Engineer: The target is a Fido domain-containing protein from Elsinoe.

Target sequence: MATIRSTHFLTAANVQTLHRLIMGMEIPLSQPSMLSSACESPANLQHYTGETNKFQIASHLAEKVARNHPFQDGNKRTSLLAADVFLRLNGAHLSVGGSQAIDELANAQVNVVTGRWTGEELGKYYQKIGTH

Starting nanobody, numbered sequentially: QVQLQESGGGLVQPGGSLRLSCAASGLPIDGYVGSWYRQAPGKERELVATTSPSGYSTQYADSVKGRFTISRDNAKNTVSLQMNSLKPEDTAVYYCNLRYYTIDSEEEYWGQGTQVTVSS

The predicted pose of the binder on its target:
């Protein structure tokens, strides 16, 4: 019970800021509700399933941003960086290096979007490469 | 080793056109924000145009809107600036810039610059 109350979640505004930094410019959302839904989904996952593994919650956020496609461009990288920021707020992080490492990690989201991986498999991958 | 090489600068009459090109080597540019900056003598370097990593979105300084067009070809690893209806105030050294955001740092590369002179 106590551990659920300590989780810090990202807002839609947080993710929009990350997207602007990645894109080098402000790009309006085509569907603001798709981003809001993606950002609310991790807390709903924790609430309804009792999930406590931060990497599983982070991968769920990444999956929803990538699948909901709230931006016209940059969704894969934004999904990865949002997951990493979530982890950092919660005492962990992904071991993310320079541009090539980020692109390789962001391609893992393609596995989820195409059905090659489940969101749970993405979370296991994040846990393997992450640091607590 | 990463290298950005600008080309296409030179002397042109008012109303003329030039096309600048920036060829990158040592890295693929696919994930980078591409930009052109310029610096006239005695002035600070200013942003002229920006293109998103895919090229889908672009942004321009007000002084060049409608006259300049930024583009990129990620397969050829180039960023370009088409400059039309040139004016004497466009005279500057033009610099190519590539930037990649990470949470821990930013990767940023600059070209050496190419001179554009608009003069009768």
């Amino acid at each position: 019970m106590a551990t659920i109350r300590s989780t810090h979640f990202l807002t839609a505004a947080n993710v929009q800021t990350l997207h602007r930094l990645i894109m080098g410019m402000e790009i309006p959302l085509s569907q603001p509700s798709m981003l809001s839904s993606a950002c609310e989904s991790p807390a709903n996952l924790q609430h309804y399933t009792g999930e406590t593994n931060k990497f599983q919650i982070a991968s769920h956020l990444a999956e929803k941003v990538a699948r909901n496609h709230p931006f016209q461009d940059g969704n894969k990288r934004t999904s990865l960086l949002a997951a990493d920021v979530f982890l950092r707020l919660n005492g962990a992080h992904l071991s993310v290096g320079g541009s090539q490492a980020i692109d390789e990690l962001a391609n893992a989201q393609v596995n989820v979007v195409t059905g090659r991986w489940t969101g749970e498999e993405l979370g296991k991958y994040y846990q393997k490469i992450g640091t607590h | 080793q990463v290298q950005l090489q600008e080309s296409g600068g030179g002397l042109v009459q008012p109303g003329g056109s030039l096309r600048l090109s920036c060829a990158a080597s040592g890295l693929p540019i696919d994930g980078y924000v591409g930009s052109w900056y310029r610096q006239a003598p005695g002035k600070e370097r200013e942003l002229v145009a920006t293109t998103s990593p895919s090229g889908y979105s672009t942004q321009y300084a007000d002084s060049v809107k409608g006259r300049f067009t930024i583009s990129r070809d990620n397969a050829k690893n180039t960023v370009s600036l088409q400059m039309n209806s040139l004016k004497p105030e466009d005279t500057a050294v033009y610099y190519c810039n590539l930037r990649y955001y990470t949470i821990d740092s930013e990767e940023e590369y600059w070209g050496q610059g190419t001179q554009v002179t608009v003069s009768s």

Analyst: Every gain, loss or lack of change described here, like every structure, is computed rather than measured.

Engineer: What does P28Q/T50R do? The binder's P28, in CDR1, grazes target Q100, and its T50, in CDR2, rests on target M25.

Analyst: Predicted affinity is much lower, with no reliable pose. A long, charged arginine may fit poorly against methionine, though either mutation could be responsible.

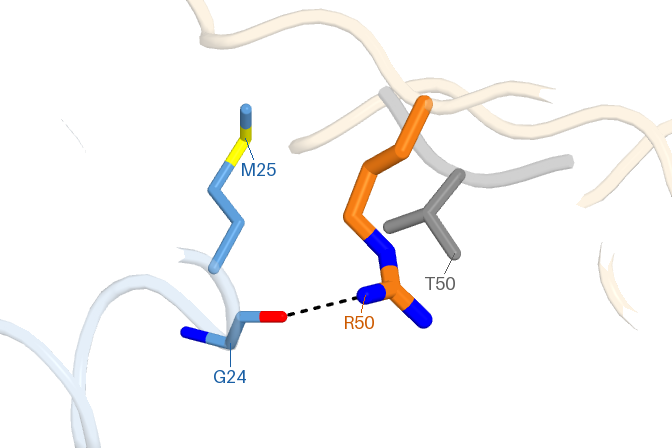
T50R near target G24 and M25, with the old side chain gray, the new one orange and target residues blue. These views use one predicted model apiece and draw its polar contacts as dashes; a bond that most other predictions lack is treated as absent in the text.

Engineer: And Y32P/I103L? Y32 hydrogen-bonds to target S99, while I103 in CDR3 packs against target L81, D84, V85 and R88.

Analyst: It comes out far behind in the prediction, without a dependable complex. Proline cannot supply tyrosine's hydroxyl and may distort CDR1.

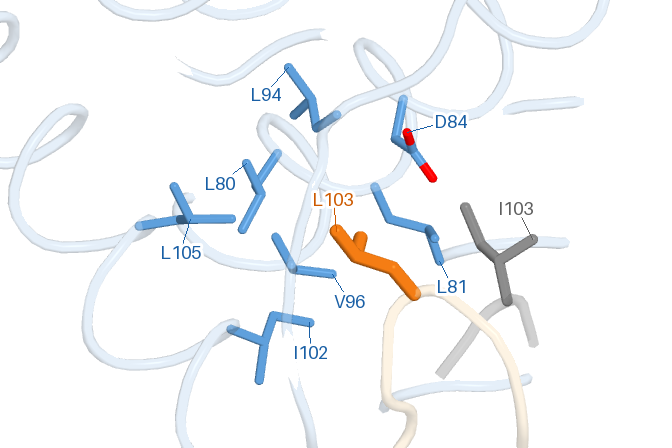
I103L among target L80, L81, D84 and I102.

Engineer: Take S54L/Y100H. S54 hydrogen-bonds to target D73. Y100 hydrogen-bonds to target R77, D103 and the S99 backbone, and lies against I102 as well.

Analyst: Predicted affinity falls sharply, and the placement is uncertain. Leucine offers aspartate no side-chain hydrogen bond, and histidine may be too short to reach tyrosine's partners.

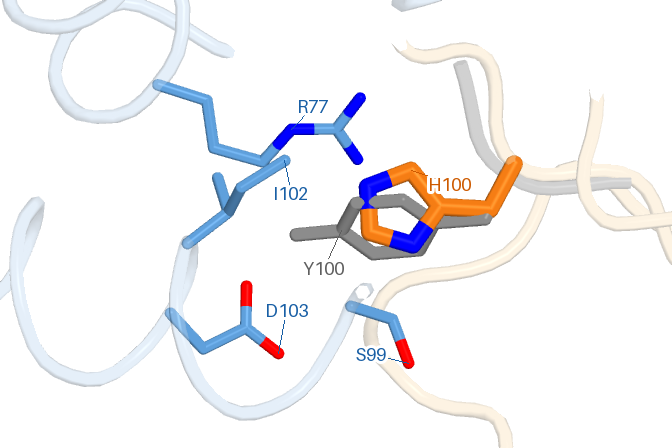
Y100H laid onto the earlier pose, with target R77, S99, I102 and D103.

Engineer: What about T50Y/S54K, at the positions touching target M25 and D73?

Analyst: That falls far behind in the prediction, with no trustworthy pose. Lysine could in principle pair with aspartate, so crowding from the tyrosine is one possible explanation.

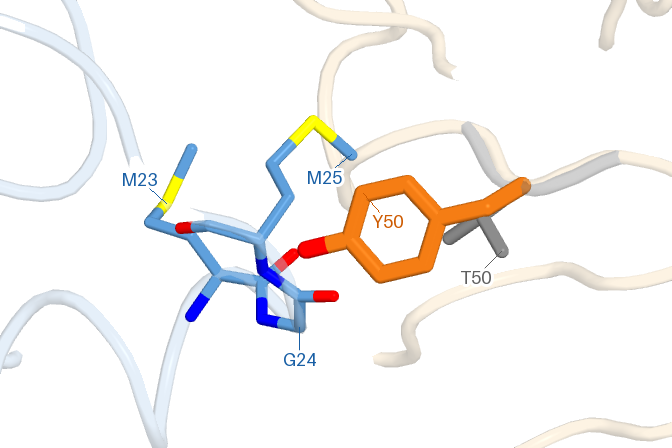
T50Y laid onto the earlier pose, with target M23, G24 and M25.

Engineer: S54G/Y100D changes the serine bonded to target D73 and the tyrosine between target R77 and D103.

Analyst: Predicted affinity is far lower, and no convincing complex emerges. Glycine removes a hydroxyl, while aspartate gives up the ring's packing surface and may repel target D103.

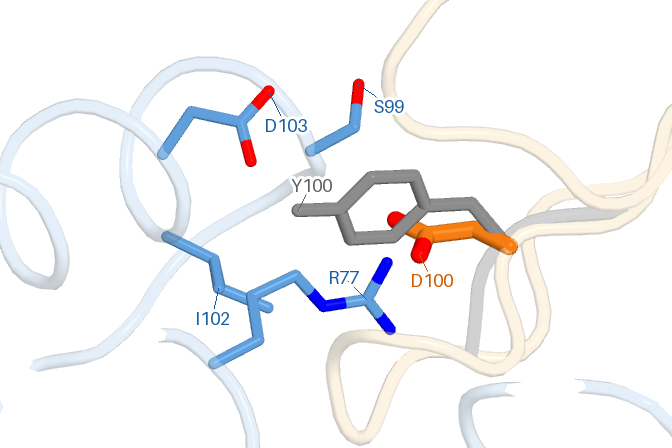
Y100D laid onto the earlier pose, with target R77, S99, I102 and D103.

Engineer: How does G31R/Y100E fare? G31's backbone hydrogen-bonds to target R77, which Y100 also contacts.

Analyst: It trails by a wide margin in the prediction, with its pose unresolved. The mutations could put like charges together, arginine near target R77 and glutamate near target D103.

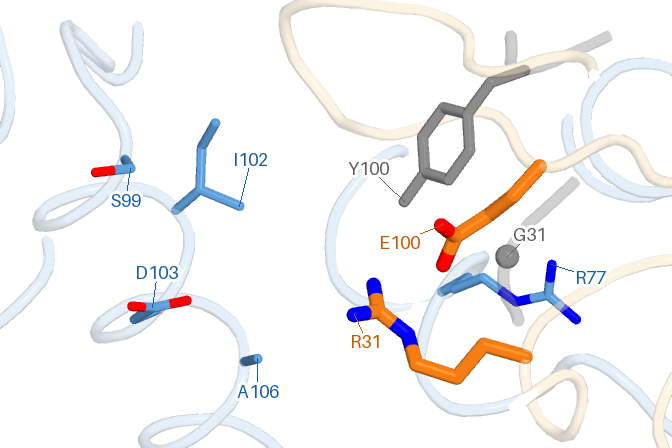
G31R/Y100E near target R77, S99, I102 and D103.

Engineer: Consider Y56H/E107R. Y56 packs against and hydrogen-bonds to target Q72, and E107 bonds to the side chain and backbone of target S99.

Analyst: Predicted affinity is much lower, without a reliable placement. Arginine's side chain cannot accept hydrogen bonds as glutamate's does, and histidine shortens the reach toward target Q72. Either could matter.

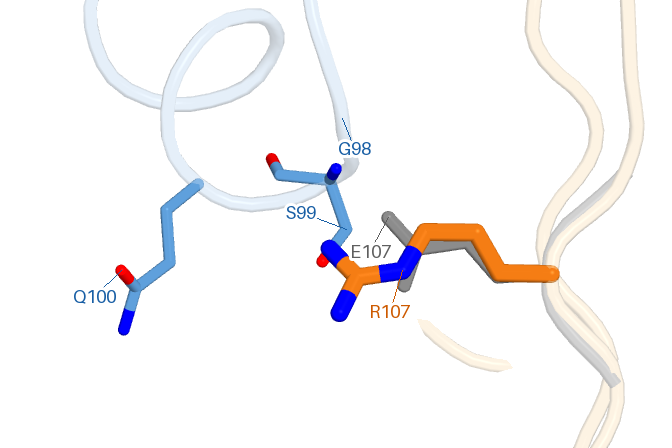
E107R laid onto the earlier pose, with target G98, S99 and Q100.

Engineer: And Y100H/Y101P? Y100 sits by target R77 and D103, and Y101 covers target L21, I22 and L81.

Analyst: The pair comes out far behind in the prediction, with no credible pose. Besides losing both tyrosines, CDR3 may be bent out of shape by proline.

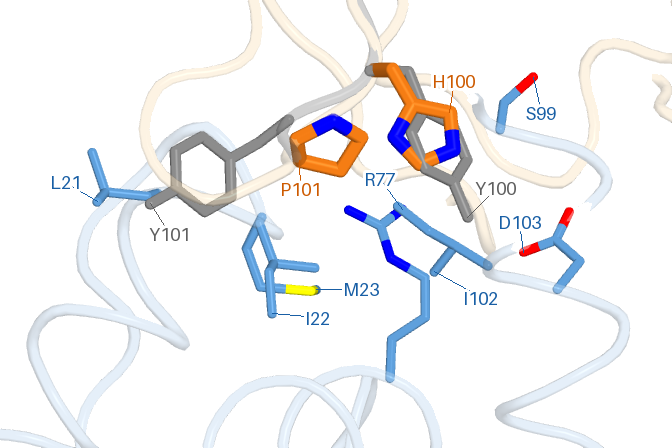
Y100H/Y101P laid onto the earlier pose, with target L21, I22, R77 and D103.

Engineer: What of S54A/Y100D, replacing the serine at target D73 and the tyrosine at target R77 and D103?

Analyst: Predicted affinity drops steeply, and the complex is uncertain. Alanine does no evident good where glycine stood, which is consistent with a costly Y100D, although both candidates also lose the serine hydroxyl.

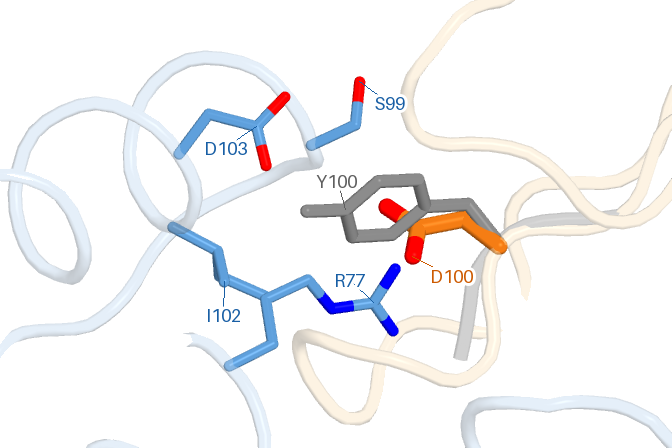
Y100D laid onto the earlier pose, beside target R77, S99, I102 and D103.

Engineer: How about T50S/Y101K? T50 touches target M25, and Y101 lies on target L21, I22 and L81.

Analyst: Predicted affinity is higher, and this becomes the template. S50 still touches target M25, while K101 packs on target I22 and hydrogen-bonds through its backbone to target R77. Binder V33 shifts from target M23 to M25, and binder S52 gains packing on target I27 and D73. The loops may settle more comfortably, but neither mutation can be credited alone.

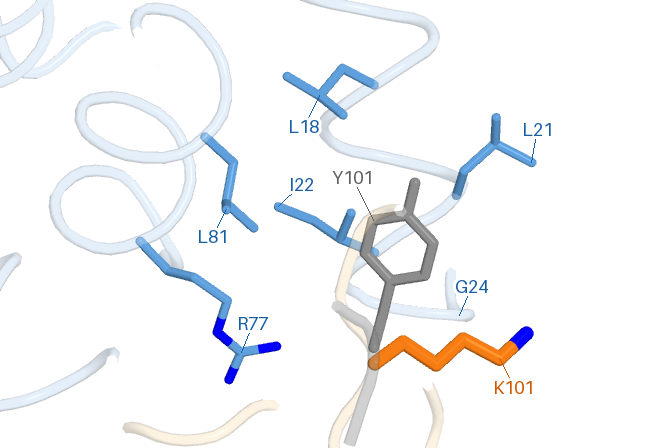
Y101K with target L21, I22, R77 and L81.

Engineer: On that template, what does S52D/S57T do? S52 touches target M25 and I27 and hydrogen-bonds to D73. S57 touches target I27 and bonds to Q72.

Analyst: It lands far behind in the prediction. D52 keeps the packing but loses the hydrogen bond and sits close to target D73, so repulsion is a likely cause. T57 moves to target M25 and P28, losing the Q72 bond.

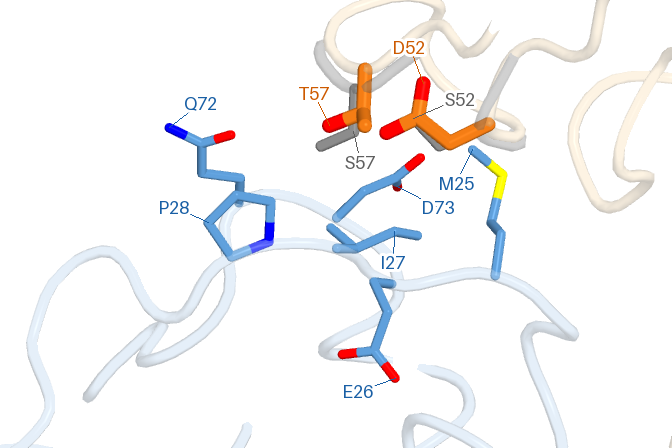
S52D/S57T with target M25, I27, P28, Q72 and D73.

Engineer: And K101T/I103S? K101 contacts target I22 and R77, and I103 packs against target L81, D84 and V85.

Analyst: Predicted affinity is far lower. T101 retains target I22 but loses the backbone bond to R77, and S103 makes no lasting contact. Serine is probably too small and polar for that largely hydrophobic helix surface.

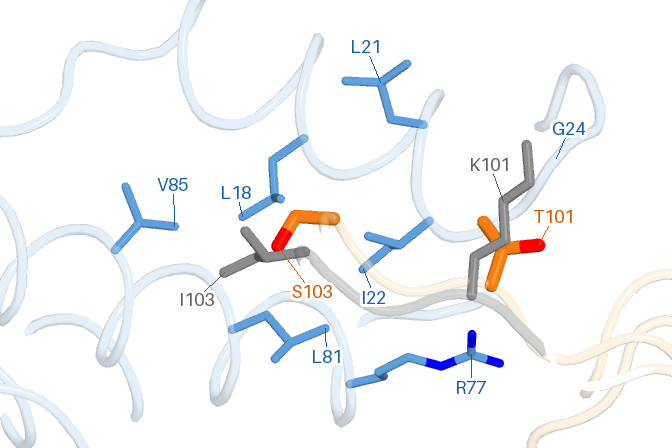
K101T/I103S with target I22, R77, L81 and V85.

Engineer: Take P53M/S57F. P53 rests on target M23, and S57 contacts target I27 and Q72.

Analyst: This ends up well behind in the prediction, with no dependable pose. Losing proline may loosen the CDR2 turn, and phenylalanine has no hydroxyl for target Q72.

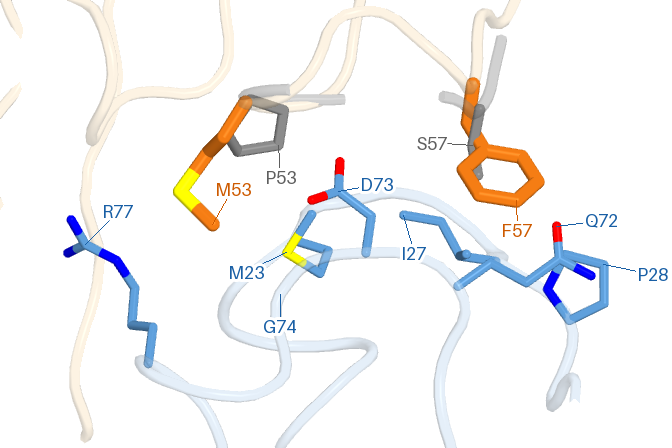
P53M/S57F with target M23, I27, P28 and Q72.

Engineer: What about V33L/S54H? V33 packs on target M25, and S54 bonds to target D73 through both backbone and side chain.

Analyst: It comes out ahead in the prediction and becomes the template. L33 reaches target G24 as well as M25. H54 keeps the bonds to target D73 and adds packing there, as does binder Y56, though binder S50 and S52 leave target M25. Leucine's reach and histidine's hydrogen-bonding ring may both help.

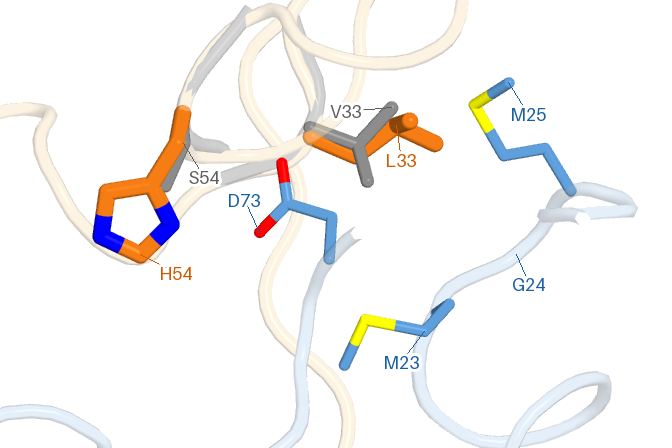
V33L/S54H with target M23, G24, M25 and D73.

Engineer: How does G31A/Y32M compare? G31's backbone bonds to target R77, and Y32 bonds to target S99.

Analyst: Predicted affinity is lower. A31 keeps its backbone bond, but M32 has no stable contact. Binder Y100 also loses its bonds to target R77 and D103 and its packing on S99, suggesting that Y32 helps position it.

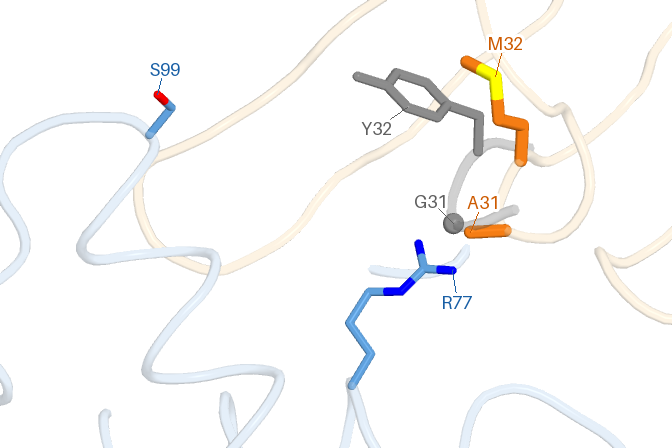
G31A/Y32M with target R77 and S99.

Engineer: And S57F/I103L? S57 contacts target I27 and Q72, while I103 sits against target L81, D84, V85 and R88.

Analyst: It finishes behind the template in the prediction. L103 keeps the same partners. F57 spreads over target M25, I27 and P28 but gives up the Q72 bond, and binder S52 loses target I27. The added packing may not repay those losses, though leucine's different shape could also cost something.

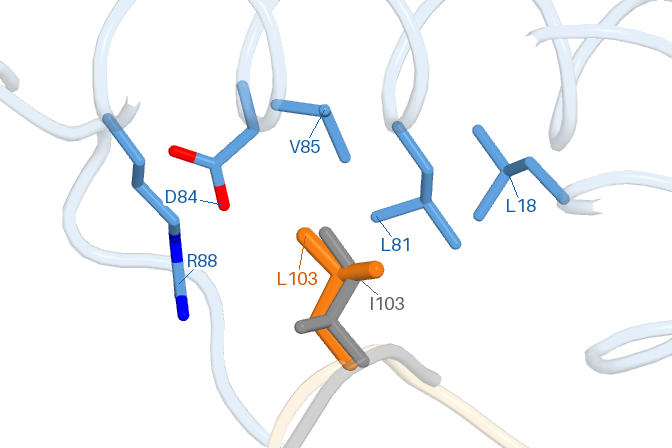
I103L with target L81, D84, V85 and R88.

Engineer: What does L33I/D104E do? L33 covers target G24 and M25, and D104 forms a salt bridge with target R88.

Analyst: Predicted affinity is lower. I33 trades target G24 for M23, and binder S50 regains target M25. E104 touches target V96 instead of bridging to R88. Binder Y32 and Y100 lose their bonds to target S99 and R77 respectively, and binder Y56 leaves target D73. Keeping the charge seems insufficient when side-chain length changes.

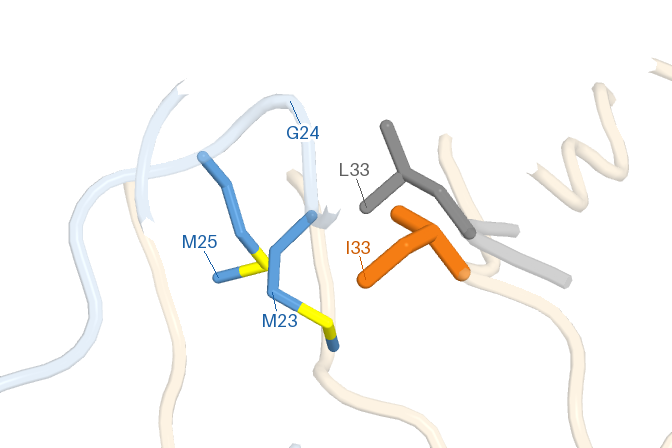
L33I with target M23, G24 and M25.

Engineer: And Y32D/D104E, changing the tyrosine bonded to target S99 and the aspartate paired with target R88?

Analyst: That comes out far behind in the prediction. D32 holds no steady contact, and E104 again exchanges the salt bridge for target V96. Binder I103 gains target L80, but binder Y100 loses its bonds to target R77 and D103 and its packing on S99. The same losses accompany M32, strengthening the inference that Y32 supports Y100.

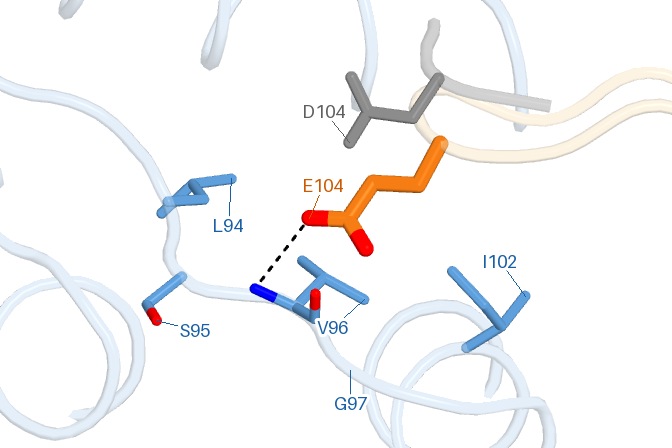
D104E near target L94, V96 and I102, with the old binder laid onto the new pose.

Engineer: Which design is best overall?

Analyst: The template carrying V33L/T50S/S54H/Y101K. Its predicted affinity is much higher than the starting nanobody's, with moderate confidence in the modelled interface.

Final sequence: QVQLQESGGGLVQPGGSLRLSCAASGLPIDGYLGSWYRQAPGKERELVASTSPHGYSTQYADSVKGRFTISRDNAKNTVSLQMNSLKPEDTAVYYCNLRYKTIDSEEEYWGQGTQVTVSS

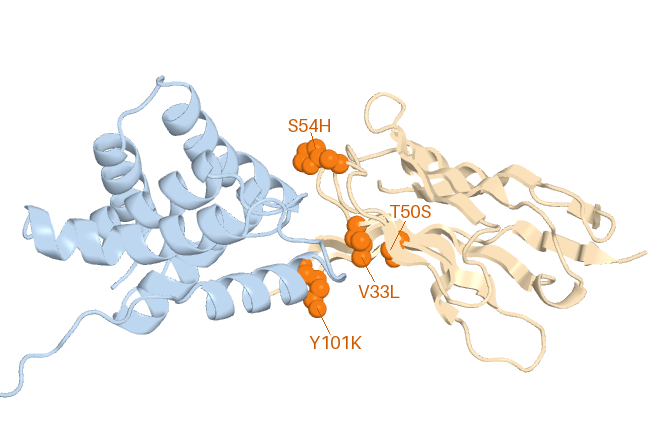
The final complex, with the target pale blue, the binder pale orange and side chains differing from the start as orange spheres.

Engineer: What does this target want from a binder?

Analyst: With the caution that every mutation is seen in a pair, the predictions favor tyrosine at binder position 100, packing on target S99 and I102 and bonding to R77 and D103. Around it, binder Y32 and E107 bond to target S99, and the G31 backbone to target R77. Along the target's helices, they favor lysine at binder 101 against I22, hydrophobic isoleucine at 103 against L81 and V85, and short, acidic aspartate at 104 for R88.

On the target's loops, they favor binder leucine 33 over G24 and M25, with a small serine at 50 and proline 53 against target M23. Target Q72 and D73 suit hydrogen-bonding partners, here binder S52, H54 and S57, with Y56 packing alongside.

The predictions argue against bulk at binder 50, an acid at 52, replacing Y32 or Y100, a small polar residue at 103, and lengthening D104.